# An antibody Fv against a CENP-V/GFA domain protein

The starting design is an antibody Fv whose heavy chain (HC) and light chain (LC) both rest on the target, a CENP-V/GFA domain-containing protein from Basidiomycota. All structures and changes in binding described here are computed, not measured.

Target sequence: MPHTGSCLCGSVQIKIASSHKSQIACHCNDCQITSGSAHSTNILAKQSDVEFKGDSVKNYDSKAASGNTVTRVFCGNCGSALAHKSKAFGDSMAVQTGTLPDFRKIPFEAELFTKDRWTGLQAINDAAQKETM

Starting design: VH: QVQLVQSGAEVKKPGSSVKVSCKASGYTFTDFLISWVRQAPGQGLEYLGIINPYFNLKNYNEKFKGRVTITADKSTSTAYMELSSLRSEDTAVYYCARNVPDYQEGKFAYDVWGQGTMVTVSS VL: DVVMTQSPLSLPVTLGQPASISCRSSQSLLHNGVNNSLYWFQQRPGQSPRRLIYKVSNRASGVPDRFSGSGSGTDFTLKISRVEAEDVGVYYCMQVFQEPDTFGQGTKLEIK

Predicted structure:
Amino acid sequence: MPHTGSCLCGSVQIKIASSHKSQIACHCNDCQITSGSAHSTNILAKQSDVEFKGDSVKNYDSKAASGNTVTRVFCGNCGSALAHKSKAFGDSMAVQTGTLPDFRKIPFEAELFTKDRWTGLQAINDAAQKETM
Amino acid sequence: QVQLVQSGAEVKKPGSSVKVSCKASGYTFTDFLISWVRQAPGQGLEYLGIINPYFNLKNYNEKFKGRVTITADKSTSTAYMELSSLRSEDTAVYYCARNVPDYQEGKFAYDVWGQGTMVTVSS
Amino acid sequence: DVVMTQSPLSLPVTLGQPASISCRSSQSLLHNGVNNSLYWFQQRPGQSPRRLIYKVSNRASGVPDRFSGSGSGTDFTLKISRVEAEDVGVYYCMQVFQEPDTFGQGTKLEIK
């Protein structure tokens, strides 16, 4: 069923119309920086299934090391990371599950960019280990 | 050794469809994306689209949206590109290329190309 | 779409002499100081394209050091310091800055 959540300050409300039974960890350097942590945690949802409501939704365009554009979506009031999108995701986007309480109990299906995993972390059991994407 | 091997040349009539295959070997197929690019005779290169085989995620050049379908079969390490409603101006060599557009160092973007598949559309 | 314009389109060069190919984009490929969205490819006669340069100036594996790339913003250059017979072919620049990826029209390098 749909998933709901919000940014830290509550000014952005999030709705995912699609149902997701797993999530993905991404260890790439950009995900470490934008999450302020060792990795991001995401679902891949069609952009048409994702709604961000609120006046504080902001976008930031960055270039991946390849030169491709990655758009980062965040709350401009509290700084919460909400999502990112790029050519690699097609008409989908990666939505940060830290803002979606349902996902605290949902297993990981894959870890991406495991070559960048911090040495203090272990691989997630039963998750596919992908050196890149 | 990393290789992309494509299916053989095709001759098609206008209005029909063509499906070109691209079999990968020498690397983990599901860790990389596959892009499709074409080259009409005597012309330059034109991007068609890309697929992430693991997540089945796709991006298409809007010029071809509705006519191009890109798929992958993980079990055979093979990507496919299908172009429908063929016209004479679709006559071209079709290439697949390995890609990782979000890779931190950029060194795998378009780094390996298939040998190309000639598609001729004639009435 | 970002339009990539190459100059010259035909480049006859004497064996052993330098060659320079220009590529200009219809919009700046520089974003917040980041300049990495430009690639160069070589297509020898009868062959598929081969990546020469990635991220403006990085030589791909197996590419001789006589090839170098440079540039920023809207203007980019591929240089060959000393042209050899094997360098005959068509050279393409490509941008990945904005979807869709687009290529220049090509520069045909010939030995005169």
């Amino acid at each position: 069923m749909p998933h709901t959540g919000s940014c830290l300050c509550g000014s952005v409300q999030i709705k995912i119309a699609s149902s997701h039974k797993s999530q993905i960890a991404c260890h790439c350097n950009d995900c470490q920086i934008t999450s302020g942590s060792a990795h991001s945690t995401n679902i891949l949802a069609k952009q048409s299934d994702v709604e961000f409501k609120g006046d504080s939704v902001k976008n930031y365009d960055s270039k991946a090391a390849s030169g491709n554009t990655v758009t980062r979506v965040f709350c401009g009031n509290c700084g919460s990371a909400l999502a990112h999108k790029s050519k690699a995701f097609g008409d989908s986007m990666a939505v940060q599950t830290g803002t979606l309480p349902d996902f605290r109990k949902i297993p990981f299906e894959a870890e991406l960019f495991t070559k960048d995993r911090w040495t203090g972390l272990q691989a997630i059991n039963d998750a596919a280990q992908k050196e890149t994407m | 050794q990393v290789q992309l091997v494509q299916s053989g040349a095709e001759v098609k009539k206008p209005g029909s469809s063509v499906k070109v295959s691209c079999k990968a070997s020498g690397y983990t197929f599901t860790d990389f994306l596959i892009s499709w690019v074409r080259q009409a005779p005597g012309q330059g290169l034109e991007y068609l689209g890309i697929i992430n085989p693991y997540f089945n995620l796709k991006n298409y050049n809007e010029k071809f949206k509705g006519r191009v379908t890109i798929t992958a079969d993980k079990s055979t390490s093979t990507a496919y590109m299908e172009l429908s409603s063929l016209r004479s101006e679709d006559t071209a060599v079709y290439y697949c290329a390995r890609n990782v557009p979000d890779y931190q160092e950029g060194k795998f973007a378009y780094d390996v190309w298939g040998q190309g598949t000639m598609v001729t559309v004639s009435s | 779409d970002v339009v990539m314009t190459q100059s010259p389109l035909s480049l006859p060069v004497t064996l052993g002499q330098p060659a320079s190919i220009s590529c200009r984009s219809s919009q700046s490929l520089l974003h917040n100081g980041v300049n990495n969205s430009l690639y160069w490819f070589q297509q020898r006669p009868g062959q598929s394209p081969r990546r020469l340069i990635y991220k403006v100036s990085n030589r791909a594996s197996g590419v001789p050091d006589r090839f170098s790339g440079s540039g920023s913003g809207t203007d980019f250059t591929l240089k060959i310091s000393r042209v050899e017979a094997e360098d005959v072919g068509v050279y393409y620049c490509m941008q990945v800055f904005q979807e869709p990826d687009t290529f220049g029209q090509g520069t045909k390098l010939e030995i005169k």

Numbering runs sequentially along each chain, following no antibody scheme. Binder residues carry the label HC or LC, and unlabelled residues belong to the target.

The LC lies along the target from Tyr60 to Thr69, and both chains meet at Lys87. HC CDR2 covers a hydrophobic patch that includes Ile24, Leu44 and Leu112, HC CDR1 reaches Lys130 near the C terminus, and HC CDR3 spans Ser66, Ser86 and Phe113. Each variant is made from, and compared with, the best design so far, called the parent sequence.

## HC CDR3 and CDR1

The first replacement is HC Glu105 to Val, at a residue that only grazes target Ala65. Benchmarked against the parent sequence, the variant ranks lower for predicted binding and is set aside. Valine makes no more contact than glutamate, while HC Asp31 loses its backbone hydrogen bonds to Thr132 and Met133. The cost may therefore be indirect.

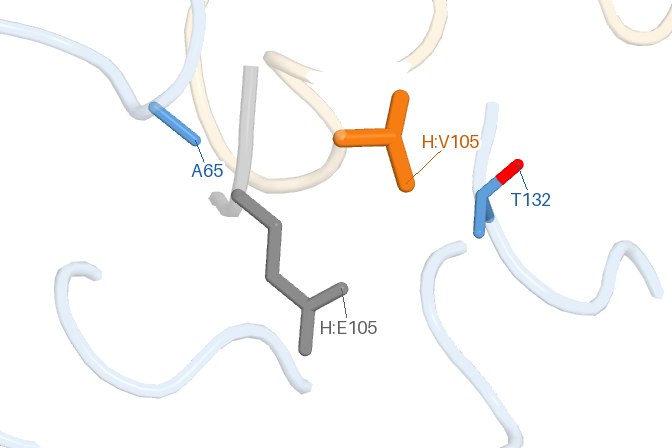
HC Glu105 to Val near target Ala65 and Thr132, with the old binder laid onto the new pose, the old side chain gray, the new one orange and target residues blue. Each close-up shows one of several predicted models, with close polar atoms joined by dashes; the text follows the consensus of the predictions, so the two can differ.

HC Asp102 to Val changes a residue that hydrogen-bonds to target Ser86 and lies against Met133. This variant is predicted to bind the target far worse. It yields no reliable pose, so we can only infer that the polar contact matters.

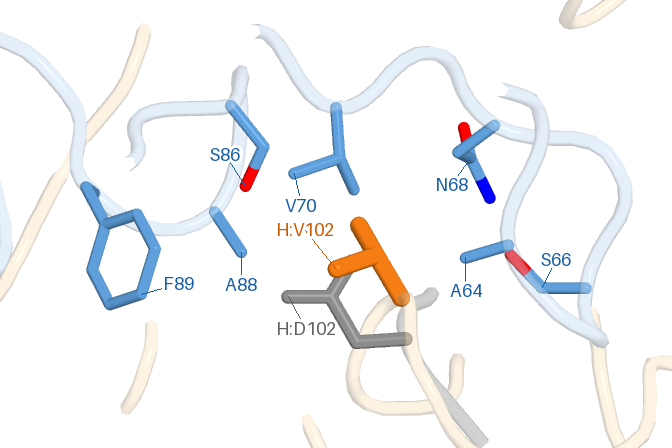
HC Asp102 to Val, with target residues including Ser66, Asn68 and Ser86.

HC Asp31 forms a salt bridge with target Lys130, and its backbone bonds to Thr132 and Met133. The predicted affinity conferred by HC Asp31 to Ile trails that of the parent sequence by a wide margin. The variant's placement is uncertain, but losing the charge that pairs with lysine is a plausible cause.

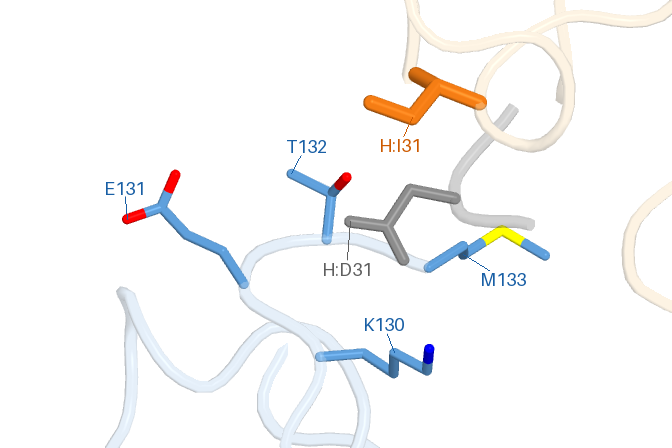
HC Asp31 to Ile beside target Lys130, Glu131, Thr132 and Met133.

HC Tyr103 to Asn changes a residue that touches target Phe113, Lys115 and Thr132 and shares a backbone hydrogen bond with Ser66. With this replacement, the binder is predicted to hold the target far more firmly, and the variant becomes the parent sequence. Asparagine settles against Cys28 and Phe113. Elsewhere, HC Asn52 and HC Phe55 reach Met133, and HC Asn59 bonds to the Lys87 backbone, although HC Asp31 gives up its backbone bonds. A smaller, polar side chain may let the loop and its neighbours seat more comfortably.

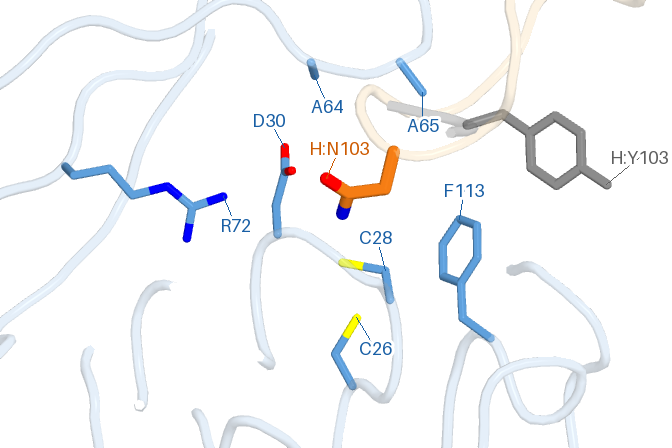
HC Tyr103 to Asn, with target residues including Cys28, Asp30 and Phe113.

## Around target Tyr60, Gly67 and Lys87

LC Val96 rests against target Gly67. Replacing LC Val96 with Asp greatly weakens predicted affinity. Aspartate merely brushes Ser66 and Asn68, and LC CDR1 loses contacts with Tyr60 and Lys63. A carboxylate is costly to strip of water, and here it seems to find no partner in return.

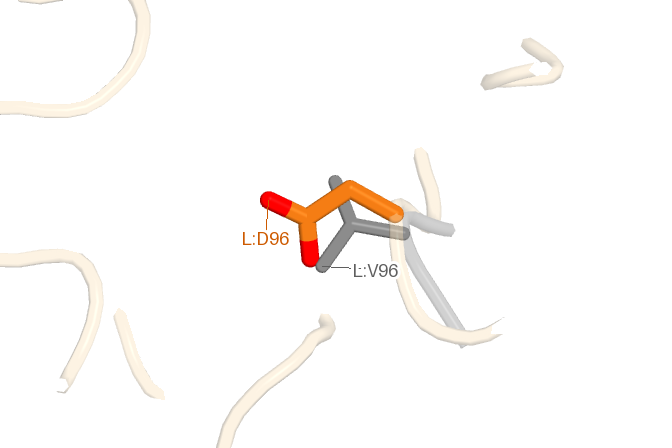
LC Val96 to Asp, with the old binder laid onto the new pose and no target residue close enough to draw.

LC Asn32 to Glu alters a hydrogen-bond partner of target Tyr60. Against the parent sequence, the variant ranks lower for computed binding. Glutamate keeps the bond and adds packing against Tyr60, but the HC Asn52 contact with Met133 and the HC Asn59 bond to Lys87 disappear. The local contacts do not explain the decline.

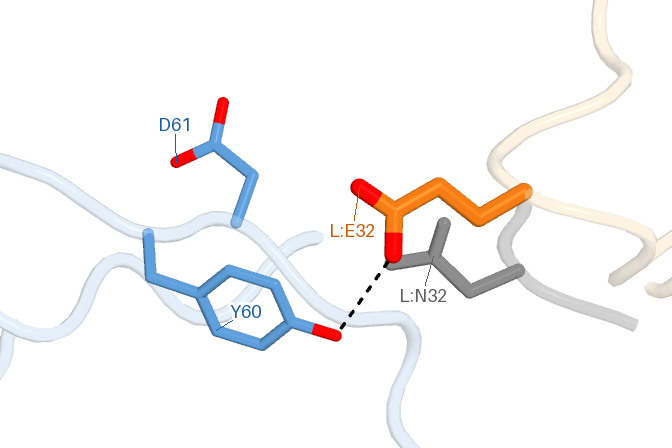
LC Asn32 to Glu beside target Tyr60 and Asp61.

In the current parent sequence, HC Asp102 hydrogen-bonds to target Asn68 and Ser86, touches Val70, and bonds through its backbone to Ala65 and Ser66. The HC Asp102 to Pro variant is expected to bind worse. Proline retains backbone bonding in the model and lies against Asn68, Ser86 and Ala88, but its ring cannot hydrogen-bond. Taken with the valine result, this suggests that nonpolar contact is a poor substitute for aspartate's polar bonds.

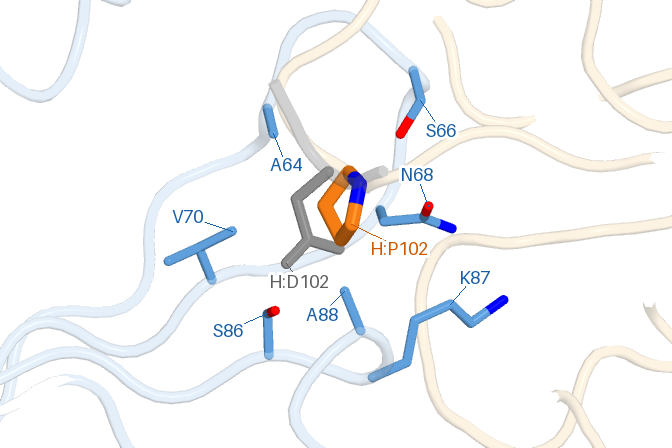
HC Asp102 to Pro, with target residues including Asn68, Ser86 and Ala88.

LC Asp101 to Trp changes a residue that forms a salt bridge with target Lys87. The modelled affinity falls far short of that of the parent sequence. The binder shifts, and tryptophan only skims Ser66. Both the missing charge and the added bulk probably contribute.

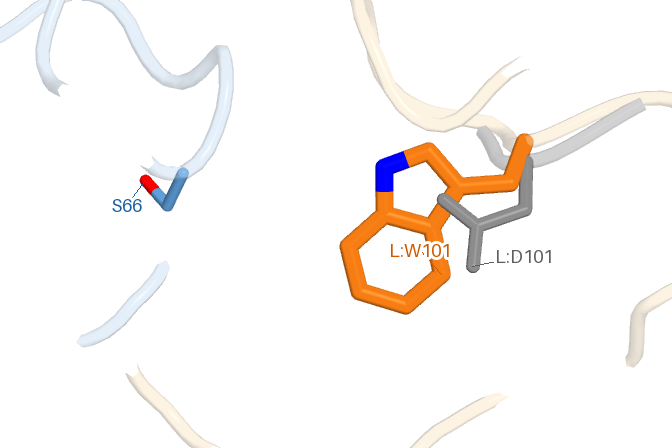
LC Asp101 to Trp near target Ser66, with the old binder laid onto the new pose.

HC Pro101 contacts target Phe113 and Met133 in the parent sequence. With HC Pro101 to Leu, the binder is predicted to hold the target much less firmly. Leucine lies against Asn68, Lys87 and Ala88 instead, with a backbone bond to Ser66, while HC CDR2 loses contacts with Met133. Proline restricts the backbone, so its value may lie in shaping the loop.

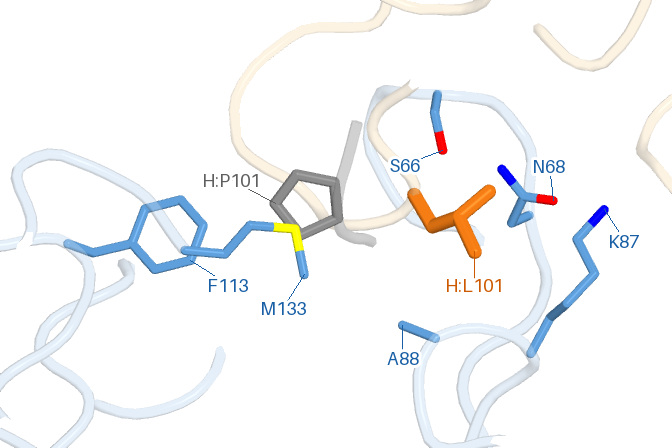
HC Pro101 to Leu, with target residues including Lys87, Ala88, Phe113 and Met133.

## LC CDR1 and the first two HC loops

One variant combines HC Thr30 to Glu with LC His31 to Asp. The threonine hydrogen-bonds to target Lys130, while the histidine bonds to the Asp61 backbone and lies along Asp61, Ser62 and Lys63. Together the replacements weaken predicted affinity. The glutamate hardly reaches Lys130 or Met133, and the aspartate keeps only the Lys63 contact. An acid placed near lysine does not guarantee a salt bridge, and the lost bonds at either site could be responsible.

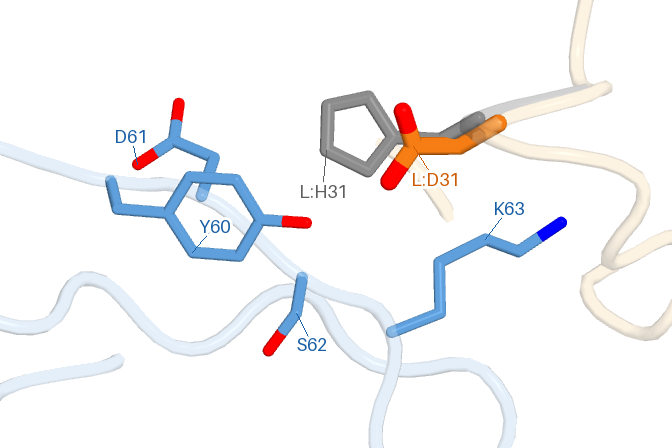
LC His31 to Asp beside target Tyr60, Asp61, Ser62 and Lys63.

Another pairs HC Asn52 to Ile with LC Ser37 to Glu. The asparagine touches target Met133, and the serine sits against Gly67, bonding to its backbone. Compared with the parent sequence, the variant ranks far lower for predicted binding. Isoleucine adds contacts with Ala88 and Phe89, but glutamate loses the Gly67 bond, and LC CDR1 also loses bonds to Tyr60 and Asp61. Disturbance of that loop is a possible cause, though the two effects cannot be separated.

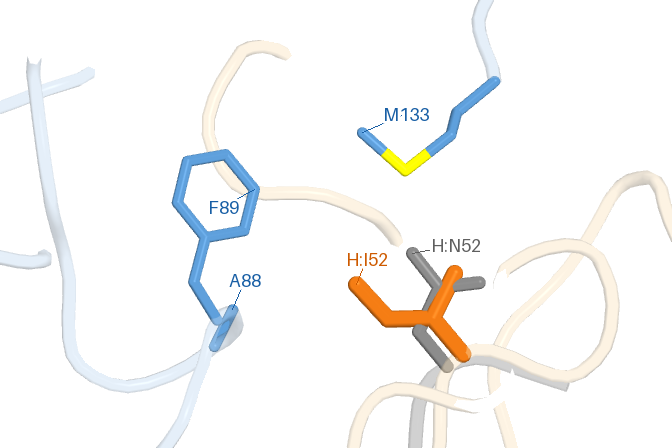
HC Asn52 to Ile beside target Ala88, Phe89 and Met133.

LC Ser37 to Tyr changes that same partner of Gly67 on its own. The variant is computed to bind the target far worse. Tyrosine bonds to the Ala65 backbone instead, and the binder moves on the target. Both variants at this position are consistent with a site that has room only for a small side chain.

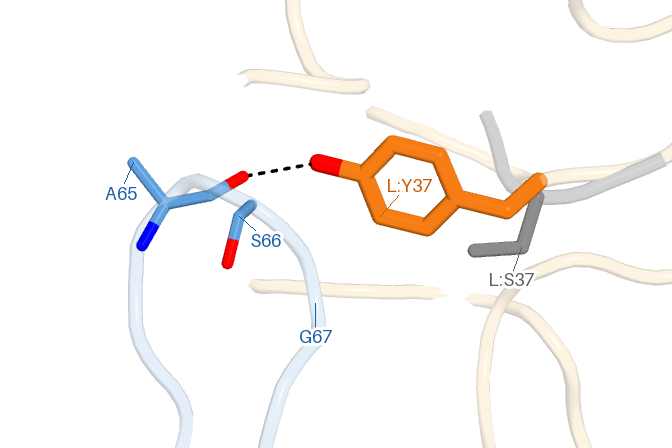
LC Ser37 to Tyr near target Ala65, Ser66 and Gly67, with the old binder laid onto the new pose.

## The CDR3 loops and HC CDR2

HC Gln104 touches target Phe113 and Thr132, hydrogen-bonds to the latter, and shares a backbone bond with Ser66. The predicted affinity conferred by HC Gln104 to Met roughly equals that of the parent sequence, which is retained. Methionine keeps the backbone bond and the packing against Thr132, suggesting that the amide contributes little.

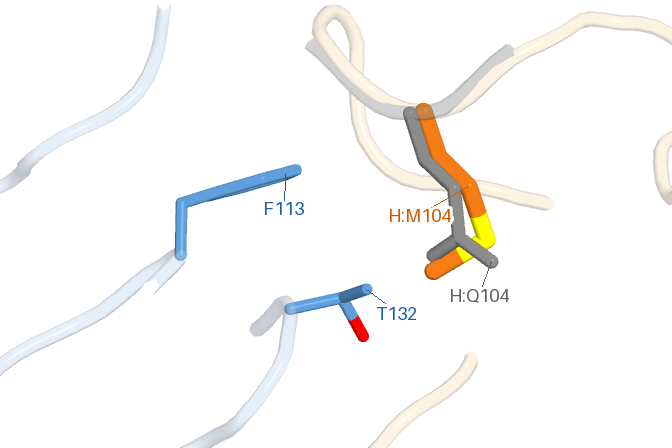
HC Gln104 to Met beside target Phe113 and Thr132.

HC Asn59 to Glu comes together with LC Glu99 to Gln. Both original residues touch target Lys87, and the asparagine also bonds to its backbone and contacts Gly90. With this pair, the binder is expected to hold the target far less firmly. No dependable structure emerges, so contacts cannot tell us why, or which replacement matters more.

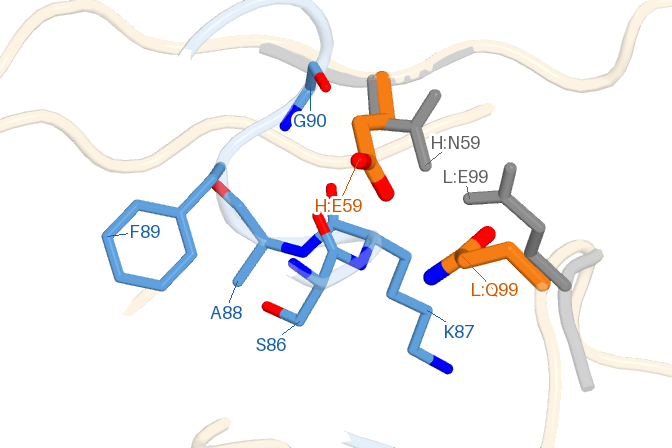
HC Asn59 to Glu and LC Glu99 to Gln, with the variant laid onto the earlier design's pose beside target Ser86 through Gly90.

LC Val96 to Asn returns to the valine resting on target Gly67. This replacement sharply weakens modelled affinity. Asparagine makes only glancing contact with Ser66. Since the neutral amide fares badly as aspartate does, charge alone is an unlikely explanation, and the position appears to prefer a compact nonpolar group.

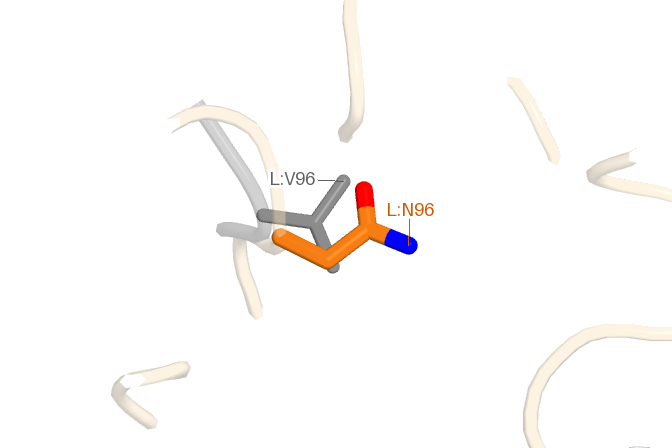
LC Val96 to Asn, with the old binder laid onto the new pose and no target residue near enough to draw.

HC Asn99 to Asp and HC Ala109 to Pro together change two residues that have no consistent contact with the target. Benchmarked against the parent sequence, the variant ranks higher for predicted binding, and both replacements are carried forward. Aspartate forms a salt bridge with Lys87, and proline meets Ser66. HC Tyr47 and HC Ile50 also close in on Lys87, although the HC Asn59 bond to its backbone and some Met133 contacts are lost. The new charge pair, a stiffer loop, or both could account for the gain.

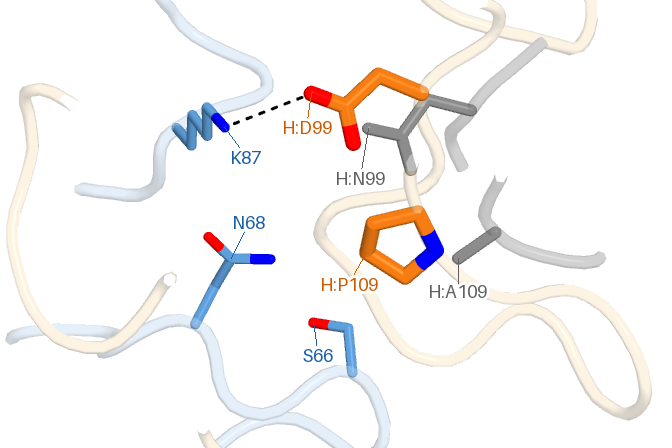
HC Asn99 to Asp and HC Ala109 to Pro beside target Ser66, Asn68 and Lys87.

HC Tyr54 to Glu is paired with HC Val100 to Glu. The tyrosine lies against target Lys130, while the valine only grazes Ser66 and Asn68. The computed affinity trails that of the new parent sequence. HC Glu54 forms a salt bridge with Lys130, but HC Thr30 loses its backbone bond there, and HC Glu100 scarcely reaches Asn68. Losing the aromatic ring or adding an unpaired charge may outweigh the new bridge.

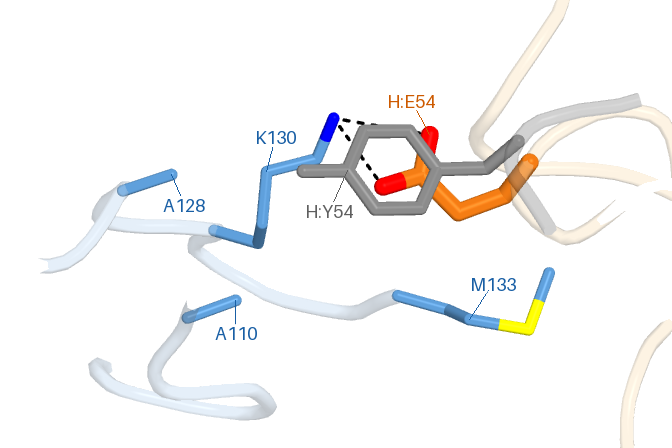
HC Tyr54 to Glu beside target Ala110, Ala128, Lys130 and Met133.

## The whole interface

The best design carries HC Tyr103 to Asn, HC Asn99 to Asp and HC Ala109 to Pro. It is predicted to bind far better than the starting design, and its interface is modelled with confidence.

Final design: VH: QVQLVQSGAEVKKPGSSVKVSCKASGYTFTDFLISWVRQAPGQGLEYLGIINPYFNLKNYNEKFKGRVTITADKSTSTAYMELSSLRSEDTAVYYCARDVPDNQEGKFPYDVWGQGTMVTVSS VL: DVVMTQSPLSLPVTLGQPASISCRSSQSLLHNGVNNSLYWFQQRPGQSPRRLIYKVSNRASGVPDRFSGSGSGTDFTLKISRVEAEDVGVYYCMQVFQEPDTFGQGTKLEIK

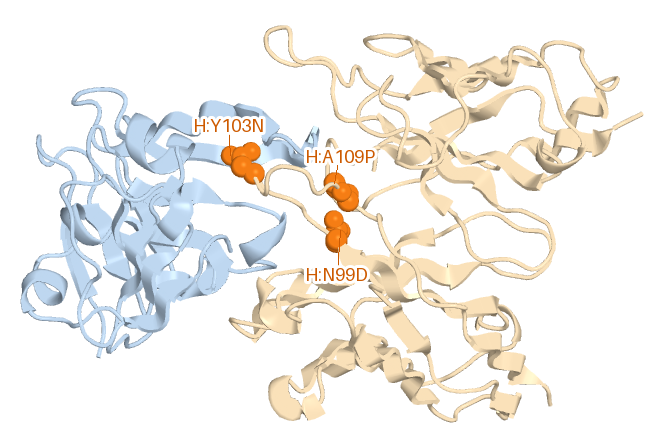
The whole final complex, with the target pale blue, the binder pale orange and side chains that differ from the start shown as orange spheres.

The predictions favor acids at specific sites facing the target's lysines: HC Asp31 at Lys130, and LC Asp101 and HC Asp99 at Lys87, the last assessed only together with HC Pro109. In HC CDR3 they also favor the rigid HC Pro101, the polar HC Asp102 at Ser86, and the small amide of HC Asn103, which bonds to Asp30 in the final model. HC Gln104 tolerates methionine.

Along the target's Tyr60 to Thr69 stretch, they favor keeping the hydrogen-bonding LC Asn32, the small LC Ser37, the nonpolar LC Val96 and possibly LC His31. HC Phe55 and HC Leu57 cover hydrophobic surface in both the starting and final models, though neither is varied here.

The predictions argue against trading bonded aspartates for hydrophobic residues, enlarging LC Ser37, making LC Val96 polar, or adding an acid simply because a lysine is nearby.